Q: A tryptophan near the target's tail, lying against leucines of the binder, is the landmark of this site. The target is a ricin-type beta-trefoil lectin domain-containing protein from Streptomyces sp. 1331.2, possibly just one domain of it.

Target sequence: MCVDDVNAGTADGNPILLVGCNESDAQQLSLGSDGTVRVKGGCIAPVDARTAAGTPLEYRTCYGTSEQRWIPLANNALYHPASGRCFSLPPGGQAAGGTRLQLSDCKDEAYQQWSMPMLRTAALPAPPRS

Starting minibinder, 70 residues: QHFYGKFFVLRLELFDRRAFRRMSKKEKRERYRQKAYIFFELYLAEKARGLPSKDLYKSYKKMVRKLKKV

The predicted pose of the binder on its target:
């Protein structure tokens, strides 16, 4: 199951869903060093920059604003500093295709854990100095 | 405004622990290496902006430790 920008849309407000993984542009995301998660040139952010749990996620023109920033963590969470919440399926929900992604309180639970397989690597495999 | 800096083209897949356990040692090493690289680059970018970056550095160190154990 993969995060998907519905119909590869580029209109602000386009829903971000969980669907079966495919090889389409709708599921090819970019994690930027500015903290953005991008798809089709836009940014994933909570609707209306709201911070409440249950706020759905959408495609939005990138503004460089704090609600468009995400921090990946080693526990596979994708943390949202502006809300203190995480990129998530609804709690207690099934990972059914077509489920809209949302902010949820961060838990160490499978419904908000994300694998991030890289399609392109900028390849410096040696560990940096601490 | 133009996007500046690095970007990493990837998928966000719901984590499947059983599938991860079935990965070969080579595949696990590559996943940990990729994550370590992403975390460190994000750490440097956040630090350069004066933003809180401690969690990214901790995440980087965790991937390095896991990489040594594969």
């Amino acid at each position: 199951m993969c995060v998907d920008d519905v119909n590869a849309g580029t209109a602000d407000g386009n829903p971000i869903l969980l669907v079966g993984c495919n090889e389409s542009d709708a599921q090819q995301l970019s994690l930027g060093s500015d903290g953005t998660v991008r798809v089709k040139g836009g940014c994933i952010a909570p609707v209306d920059a709201r911070t409440a749990a249950g706020t759905p996620l959408e495609y939005r023109t990138c503004y460089g604003t704090s609600e468009q920033r995400w921090i990946p963590l080693a526990n596979n969470a994708l943390y949202h500093p502006a809300s203190g919440r995480c990129f998530s399926l609804p709690p207690g929900g099934q990972a059914a295709g077509g489920t809209r992604l949302q902010l949820s309180d961060c838990k160490d639970e499978a419904y908000q854990q994300w694998s991030m397989p890289m399609l392109r690597t900028a390849a410096l495999p040696a560990p940096p100095r601490s | 405004q133009h996007f500046y800096g690095k970007f990493f083209v990837l998928r966000l897949e719901l984590f499947d622990r059983r599938a991860f356990r079935r990965m070969s040692k080579k595949e696990k090493r590559e996943r940990y290496r990729q994550k370590a690289y992403i975390f460190f680059e994000l750490y440097l970018a956040e630090k350069a902006r004066g933003l809180p970056s401690k969690d990214l550095y901790k995440s980087y160190k965790k991937m390095v430790r896991k990489l040594k154990k594969v």

How do they fit together?

A: Every structure and outcome here comes from computation, with nothing measured. The binder's strand forms backbone hydrogen bonds with the target and sets Leu12 and Leu14 against that tryptophan, Trp114. Its second and third helices cover the target around Ser33 and from Ile71 to Ala74.

Q: Round one changes Glu13 to Asp in the binder's strand. What happens?

A: Predicted affinity decreases sharply, so the starting design remains the incumbent, the best so far. Glu13 lies against target Cys2, Cys21 and Pro117, and its backbone bonds to Ser115. With Asp13, the binder cannot be placed reliably. Aspartate keeps the charge but is shorter and less suited to strands, which may explain the loss.

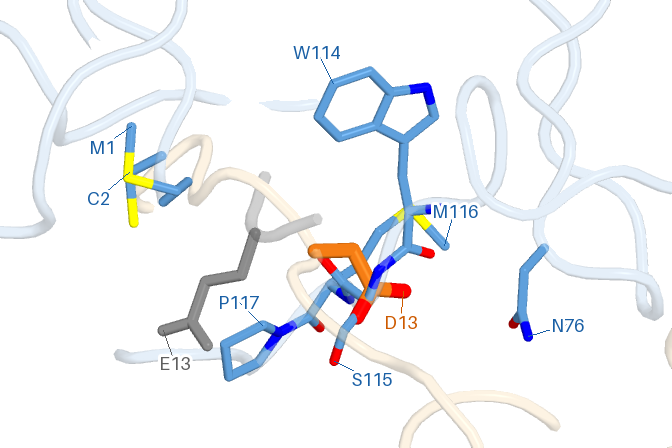
Glu13 to Asp, overlaid on the earlier pose, with the old side chain gray, the new one orange and target residues, including Cys2, Ser115 and Pro117, blue. Throughout, dashed lines are the polar contacts of just the one model drawn; the text follows the consensus of the predictions, so the two can differ.

Q: What about Glu46 to Phe, in the second helix?

A: It is predicted to improve binding, and this design becomes the incumbent. Glu46 only grazes target Gly35, whereas Phe46 rests against Asp34, Gly35, Arg69 and Ile71. The ring probably buries surface that glutamate leaves open, and removing a negative charge near Asp34 may also contribute.

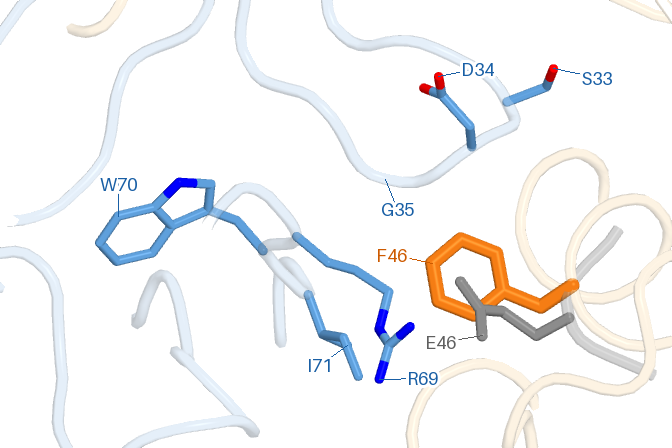
Glu46 to Phe, with target Asp34, Gly35, Arg69 and Ile71.

Q: Round three pairs Leu10 to Phe in the strand with Tyr37 to Arg in the second helix. How does that fare?

A: Computed binding goes down, and neither mutation is kept. Phe10 preserves the backbone bond to target Leu29 and spreads from Leu31 onto Leu29, Ser30 and Met116. Arg37 only brushes target Thr121, giving up tyrosine's contacts with Leu124 and Pro125, including a hydrogen bond. Binder Ile38 also loses target Met118. This round alone cannot separate the mutations.

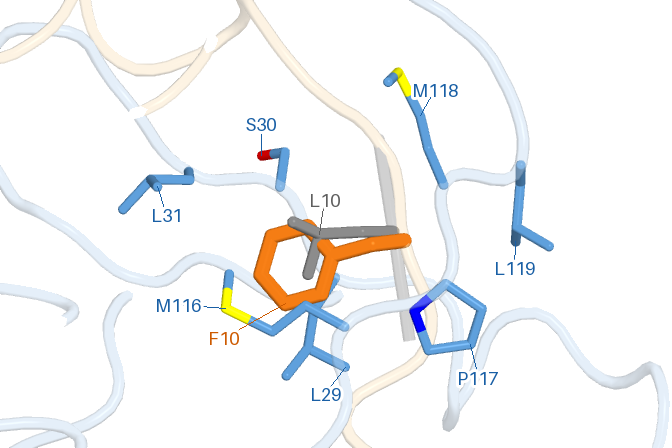
Leu10 to Phe, with target Leu29, Ser30, Leu31 and Met116.

Q: And Lys6 to Val, in the loop before the strand, with Ile38 to Met in the second helix?

A: Predicted affinity is about the same, so the incumbent stays. Position 6 bonds to target Ser33 through its backbone, which valine also supplies. Met38 retains target Met118 and reaches Pro72, while binder Leu10 loses target Leu31.

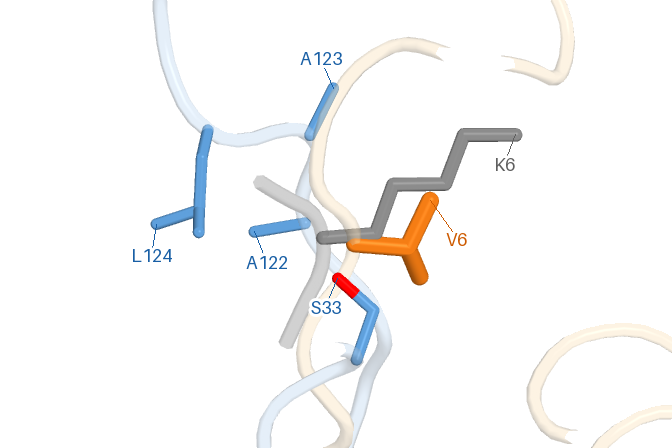
Lys6 to Val, with target Ser33, Ala123 and Leu124.

Q: What does Gly5 to Asn do in that same loop?

A: It leaves computed binding essentially unchanged and is not kept. Gly5 skims target Ser33, while Asn5 makes a backbone bond with Leu124. That bond also appears with glycine in the previous round, so it does not require asparagine.

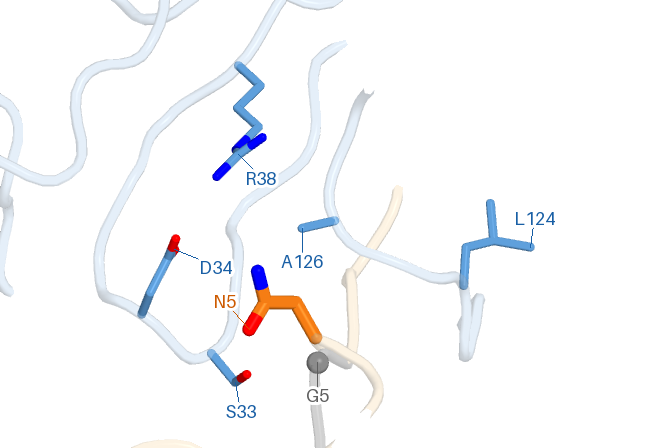
Gly5 to Asn, with target Ser33 and Leu124.

Q: Round six combines Ala45 to Gln in the second helix with Leu56 to Met in the third. What follows?

A: The pair is predicted to weaken binding greatly and is dropped. Gln45 still meets target Ser33, and Met56 still meets Ile71 and Pro72. Nearby, however, binder Leu42 loses target Leu31, Phe46 loses Ile71, and Arg49 loses its bond to the Ser33 backbone. The larger glutamine might push the helix away, but neither mutation is isolated.

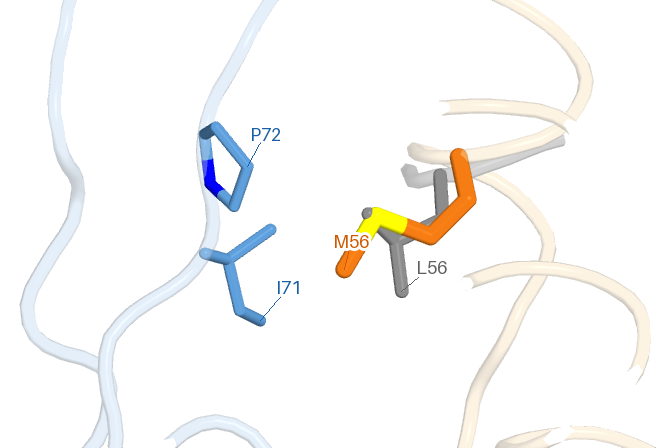
Leu56 to Met, with target Ile71 and Pro72.

Q: How does Tyr37 to Arg do alone?

A: Computed binding holds level, and the incumbent stands. Arg37 exchanges tyrosine's contacts with target Leu124 and Pro125 for contact and a hydrogen bond with Thr121, apparently an even trade. That points to Phe10, or the combination, as the trouble in round three.

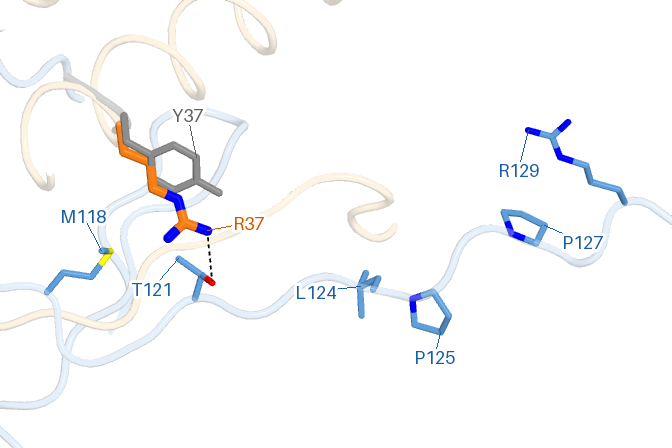
Tyr37 to Arg, with target Thr121, Leu124 and Pro125.

Q: What comes of Arg49 to Pro, late in the second helix?

A: It is expected to hurt binding badly, so Arg49 stays. Arginine hydrogen-bonds to target Ser33 and lies along Asp34, where its positive charge suits the acid. Proline has no lasting target contact, and binder Leu10 and Leu42 both lose target Leu31. Lacking an amide hydrogen, proline may also distort the helix.

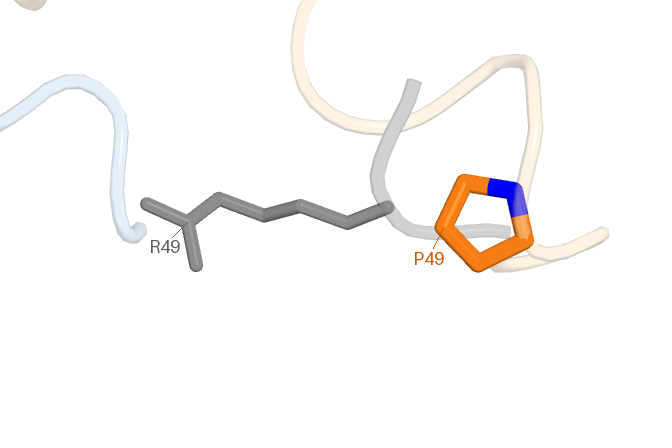
Arg49 to Pro, with the old binder overlaid on the new pose and no target residue near enough to draw.

Q: Round nine brings Phe7 to Asn in the strand and Asp55 to Leu in the third helix. What is the result?

A: Predicted affinity increases, and both mutations enter the incumbent. Phe7 lies against target Ser30, Gly32 and Arg38, whereas Asn7 makes only glancing contact from Ser30 to Ser33. Asp55 hardly reaches target Leu73, but Leu55 settles against Leu73 and Tyr79. Matching leucine to that hydrophobic patch is a plausible gain, though the credit belongs to the pair.

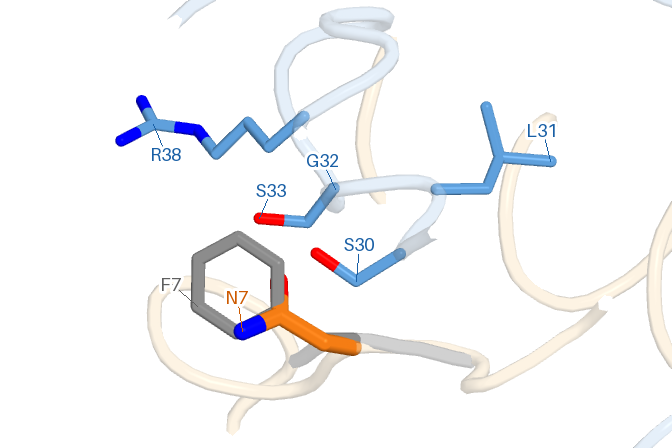
Phe7 to Asn, with target Ser30, Gly32 and Arg38.

Q: On that design, what about Gly5 to Asn with Leu10 to Phe?

A: Together they are predicted to impair binding, and both are discarded. Position 5 goes from grazing target Ser33 to having no stable partner. Phe10 adds side-chain contact with target Leu29 and Ser30 to leucine's Leu31 and Met116, but binder Val9 loses target Gln28. Since Asn5 is neutral on the earlier incumbent, the ring is the likelier cause.

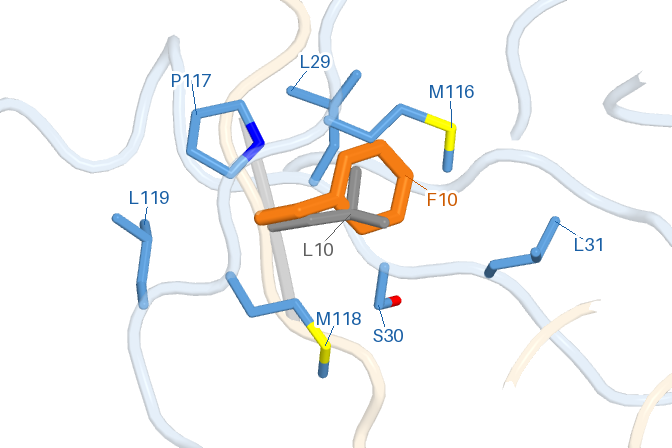
Leu10 to Phe, beside target Leu29, Ser30, Leu31 and Met116.

Q: And Leu10 to Phe with Phe39 to Met, in the second helix?

A: There is no clear change in computed binding, so the incumbent remains. Phe10 makes the same contacts as in round ten and also reaches target Met118. Met39 keeps target Pro72 and Leu73 but lets go of Ala74, which also loses binder Ser59 and gains a bond from binder Lys66. The contacts do not clearly explain why Phe10 is tolerated here.

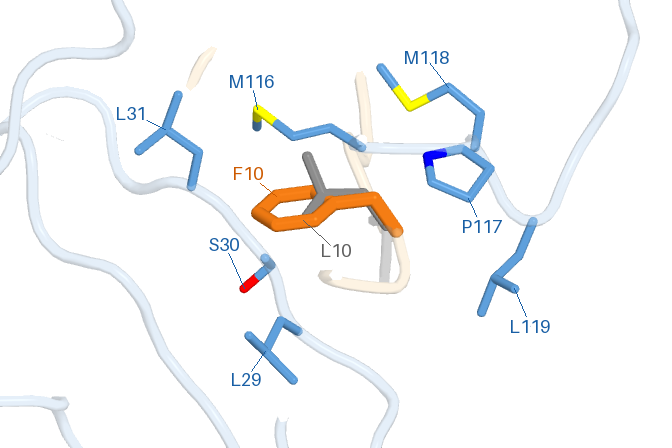
Leu10 to Phe, with target Leu29, Leu31, Met116 and Met118.

Q: Round twelve changes the binder's Arg31 to Tyr, in the second helix. How does it fare?

A: Predicted affinity hardly moves, and arginine is retained. A hydrogen bond to target Ser115 gives way to one with Asn76, so one polar contact seems to substitute for the other.

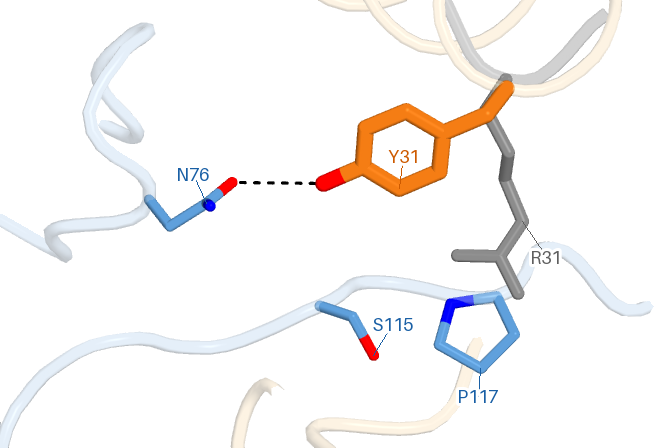
Arg31 to Tyr, with target Asn76, Ser115 and Pro117.

Q: What about Phe3 to His, in the opening loop, with Leu10 to Phe?

A: Computed binding goes down, and the pair is set aside. Phe3 only brushes target Ser33, while His3 rests on Ala123. Phe10 again spreads onto target Leu29 and Ser30, as binder Val9 loses target Gln28 and Leu42 loses Ser33. The recurring ring is suspect, although His3 has no separate test.

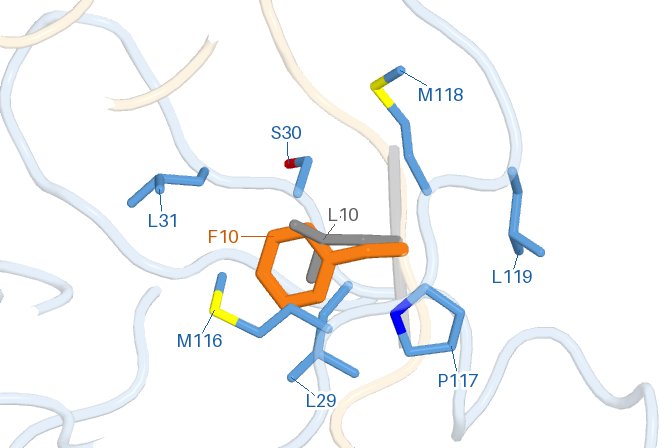
Leu10 to Phe, near target Leu29, Ser30, Leu31 and Met116.

Q: What happens with Lys35 to Arg, in the second helix?

A: It is expected neither to help nor to hurt, and is not adopted. Like lysine, Arg35 hydrogen-bonds to target Asn76. It adds bonds to the backbones of Leu73 and Trp114 and touches Met116. The cost of stripping water from those polar groups may offset the new bonds.

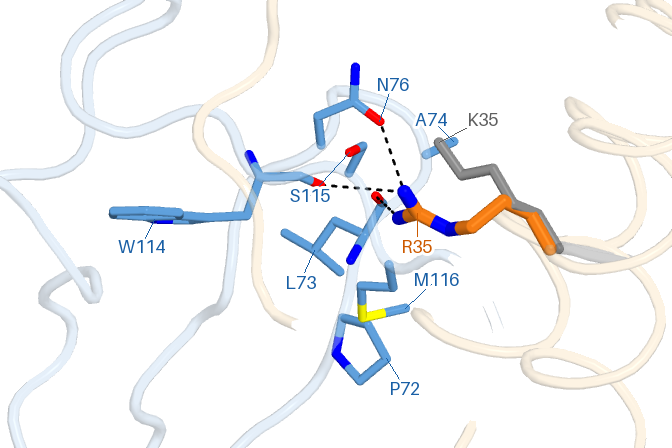
Lys35 to Arg, with target Leu73, Asn76, Trp114 and Met116.

Q: And Phe39 to Met by itself?

A: Predicted binding stays much as it is, as does the incumbent. Met39 covers target Pro72 and Leu73 without the ring's contact with Ala74, whose backbone gains a bond from binder Lys66. With no gain from Met39 alone, round eleven suggests that the effect of Phe10 depends on its surroundings.

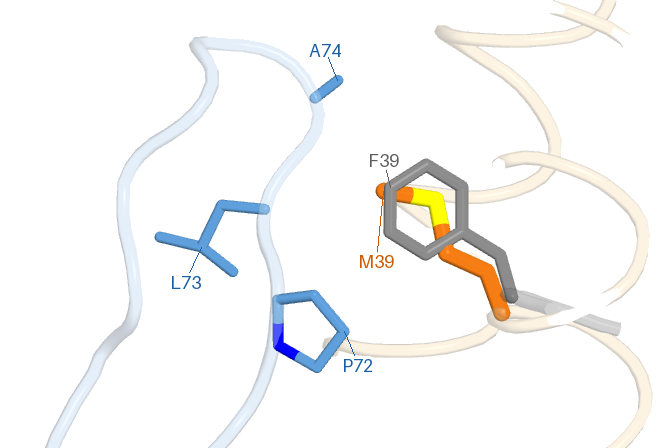
Phe39 to Met, with target Pro72, Leu73 and Ala74.

Q: What does Leu10 to Ile do in the strand?

A: Computed binding is about equal, and leucine stays. Ile10 keeps the backbone bond to target Leu29 and the contact with Met116, trading Leu31 for side-chain contact with Leu29 and Met118. An aliphatic residue of the same size appears to suit this hydrophobic spot equally well.

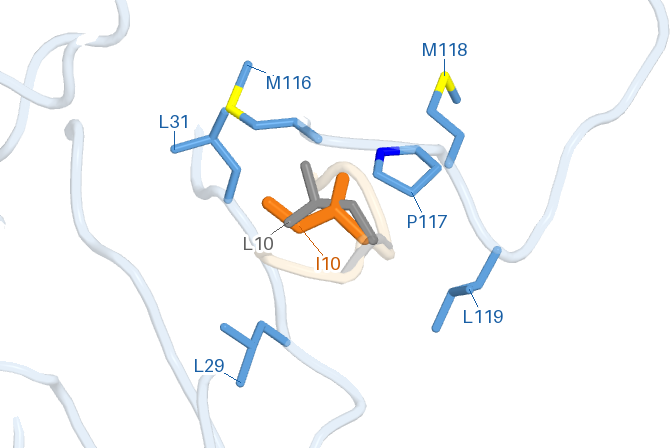
Leu10 to Ile, with target Leu29, Leu31, Met116 and Met118.

Q: Which design is best overall?

A: The incumbent from round nine, carrying Phe7 to Asn, Glu46 to Phe and Asp55 to Leu. Its predicted binding is far stronger than the starting design's, and its interface is modelled with confidence.

Final sequence: QHFYGKNFVLRLELFDRRAFRRMSKKEKRERYRQKAYIFFELYLAFKARGLPSKLLYKSYKKMVRKLKKV

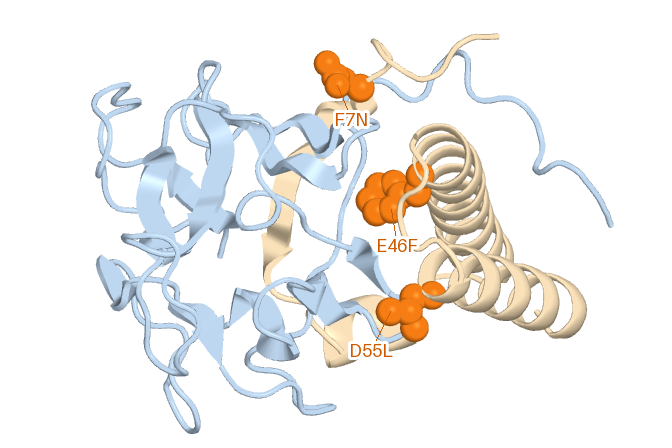
The whole final complex, with the target pale blue, the binder pale orange and the changed side chains Asn7, Phe46 and Leu55 as orange spheres.

Q: What does this target want from a binder?

A: The predictions favor a strand held by backbone bonds, with hydrophobic Phe8, Leu10, Leu12 and Leu14 facing target residues such as Met118, Met116, Phe87 and Trp114, respectively. Of those, only position 10 is varied: leucine or isoleucine suits it, while designs with phenylalanine usually lose predicted affinity despite broader contact. At position 13, glutamate is strongly preferred over aspartate.

On the helices, they favor an aromatic ring at binder position 46 against target Arg69 and Ile71, and arginine at 49 beside Ser33 and Asp34. They also favor leucine at 55 against target Leu73 and Tyr79, in company with Asn7. Binder positions 5, 6, 31, 35, 37, 38 and 39 accept the replacements tried without a clear gain. The predictions argue against proline at 49, against pairing Gln45 with Met56, and against assuming that extra contacts mean tighter binding.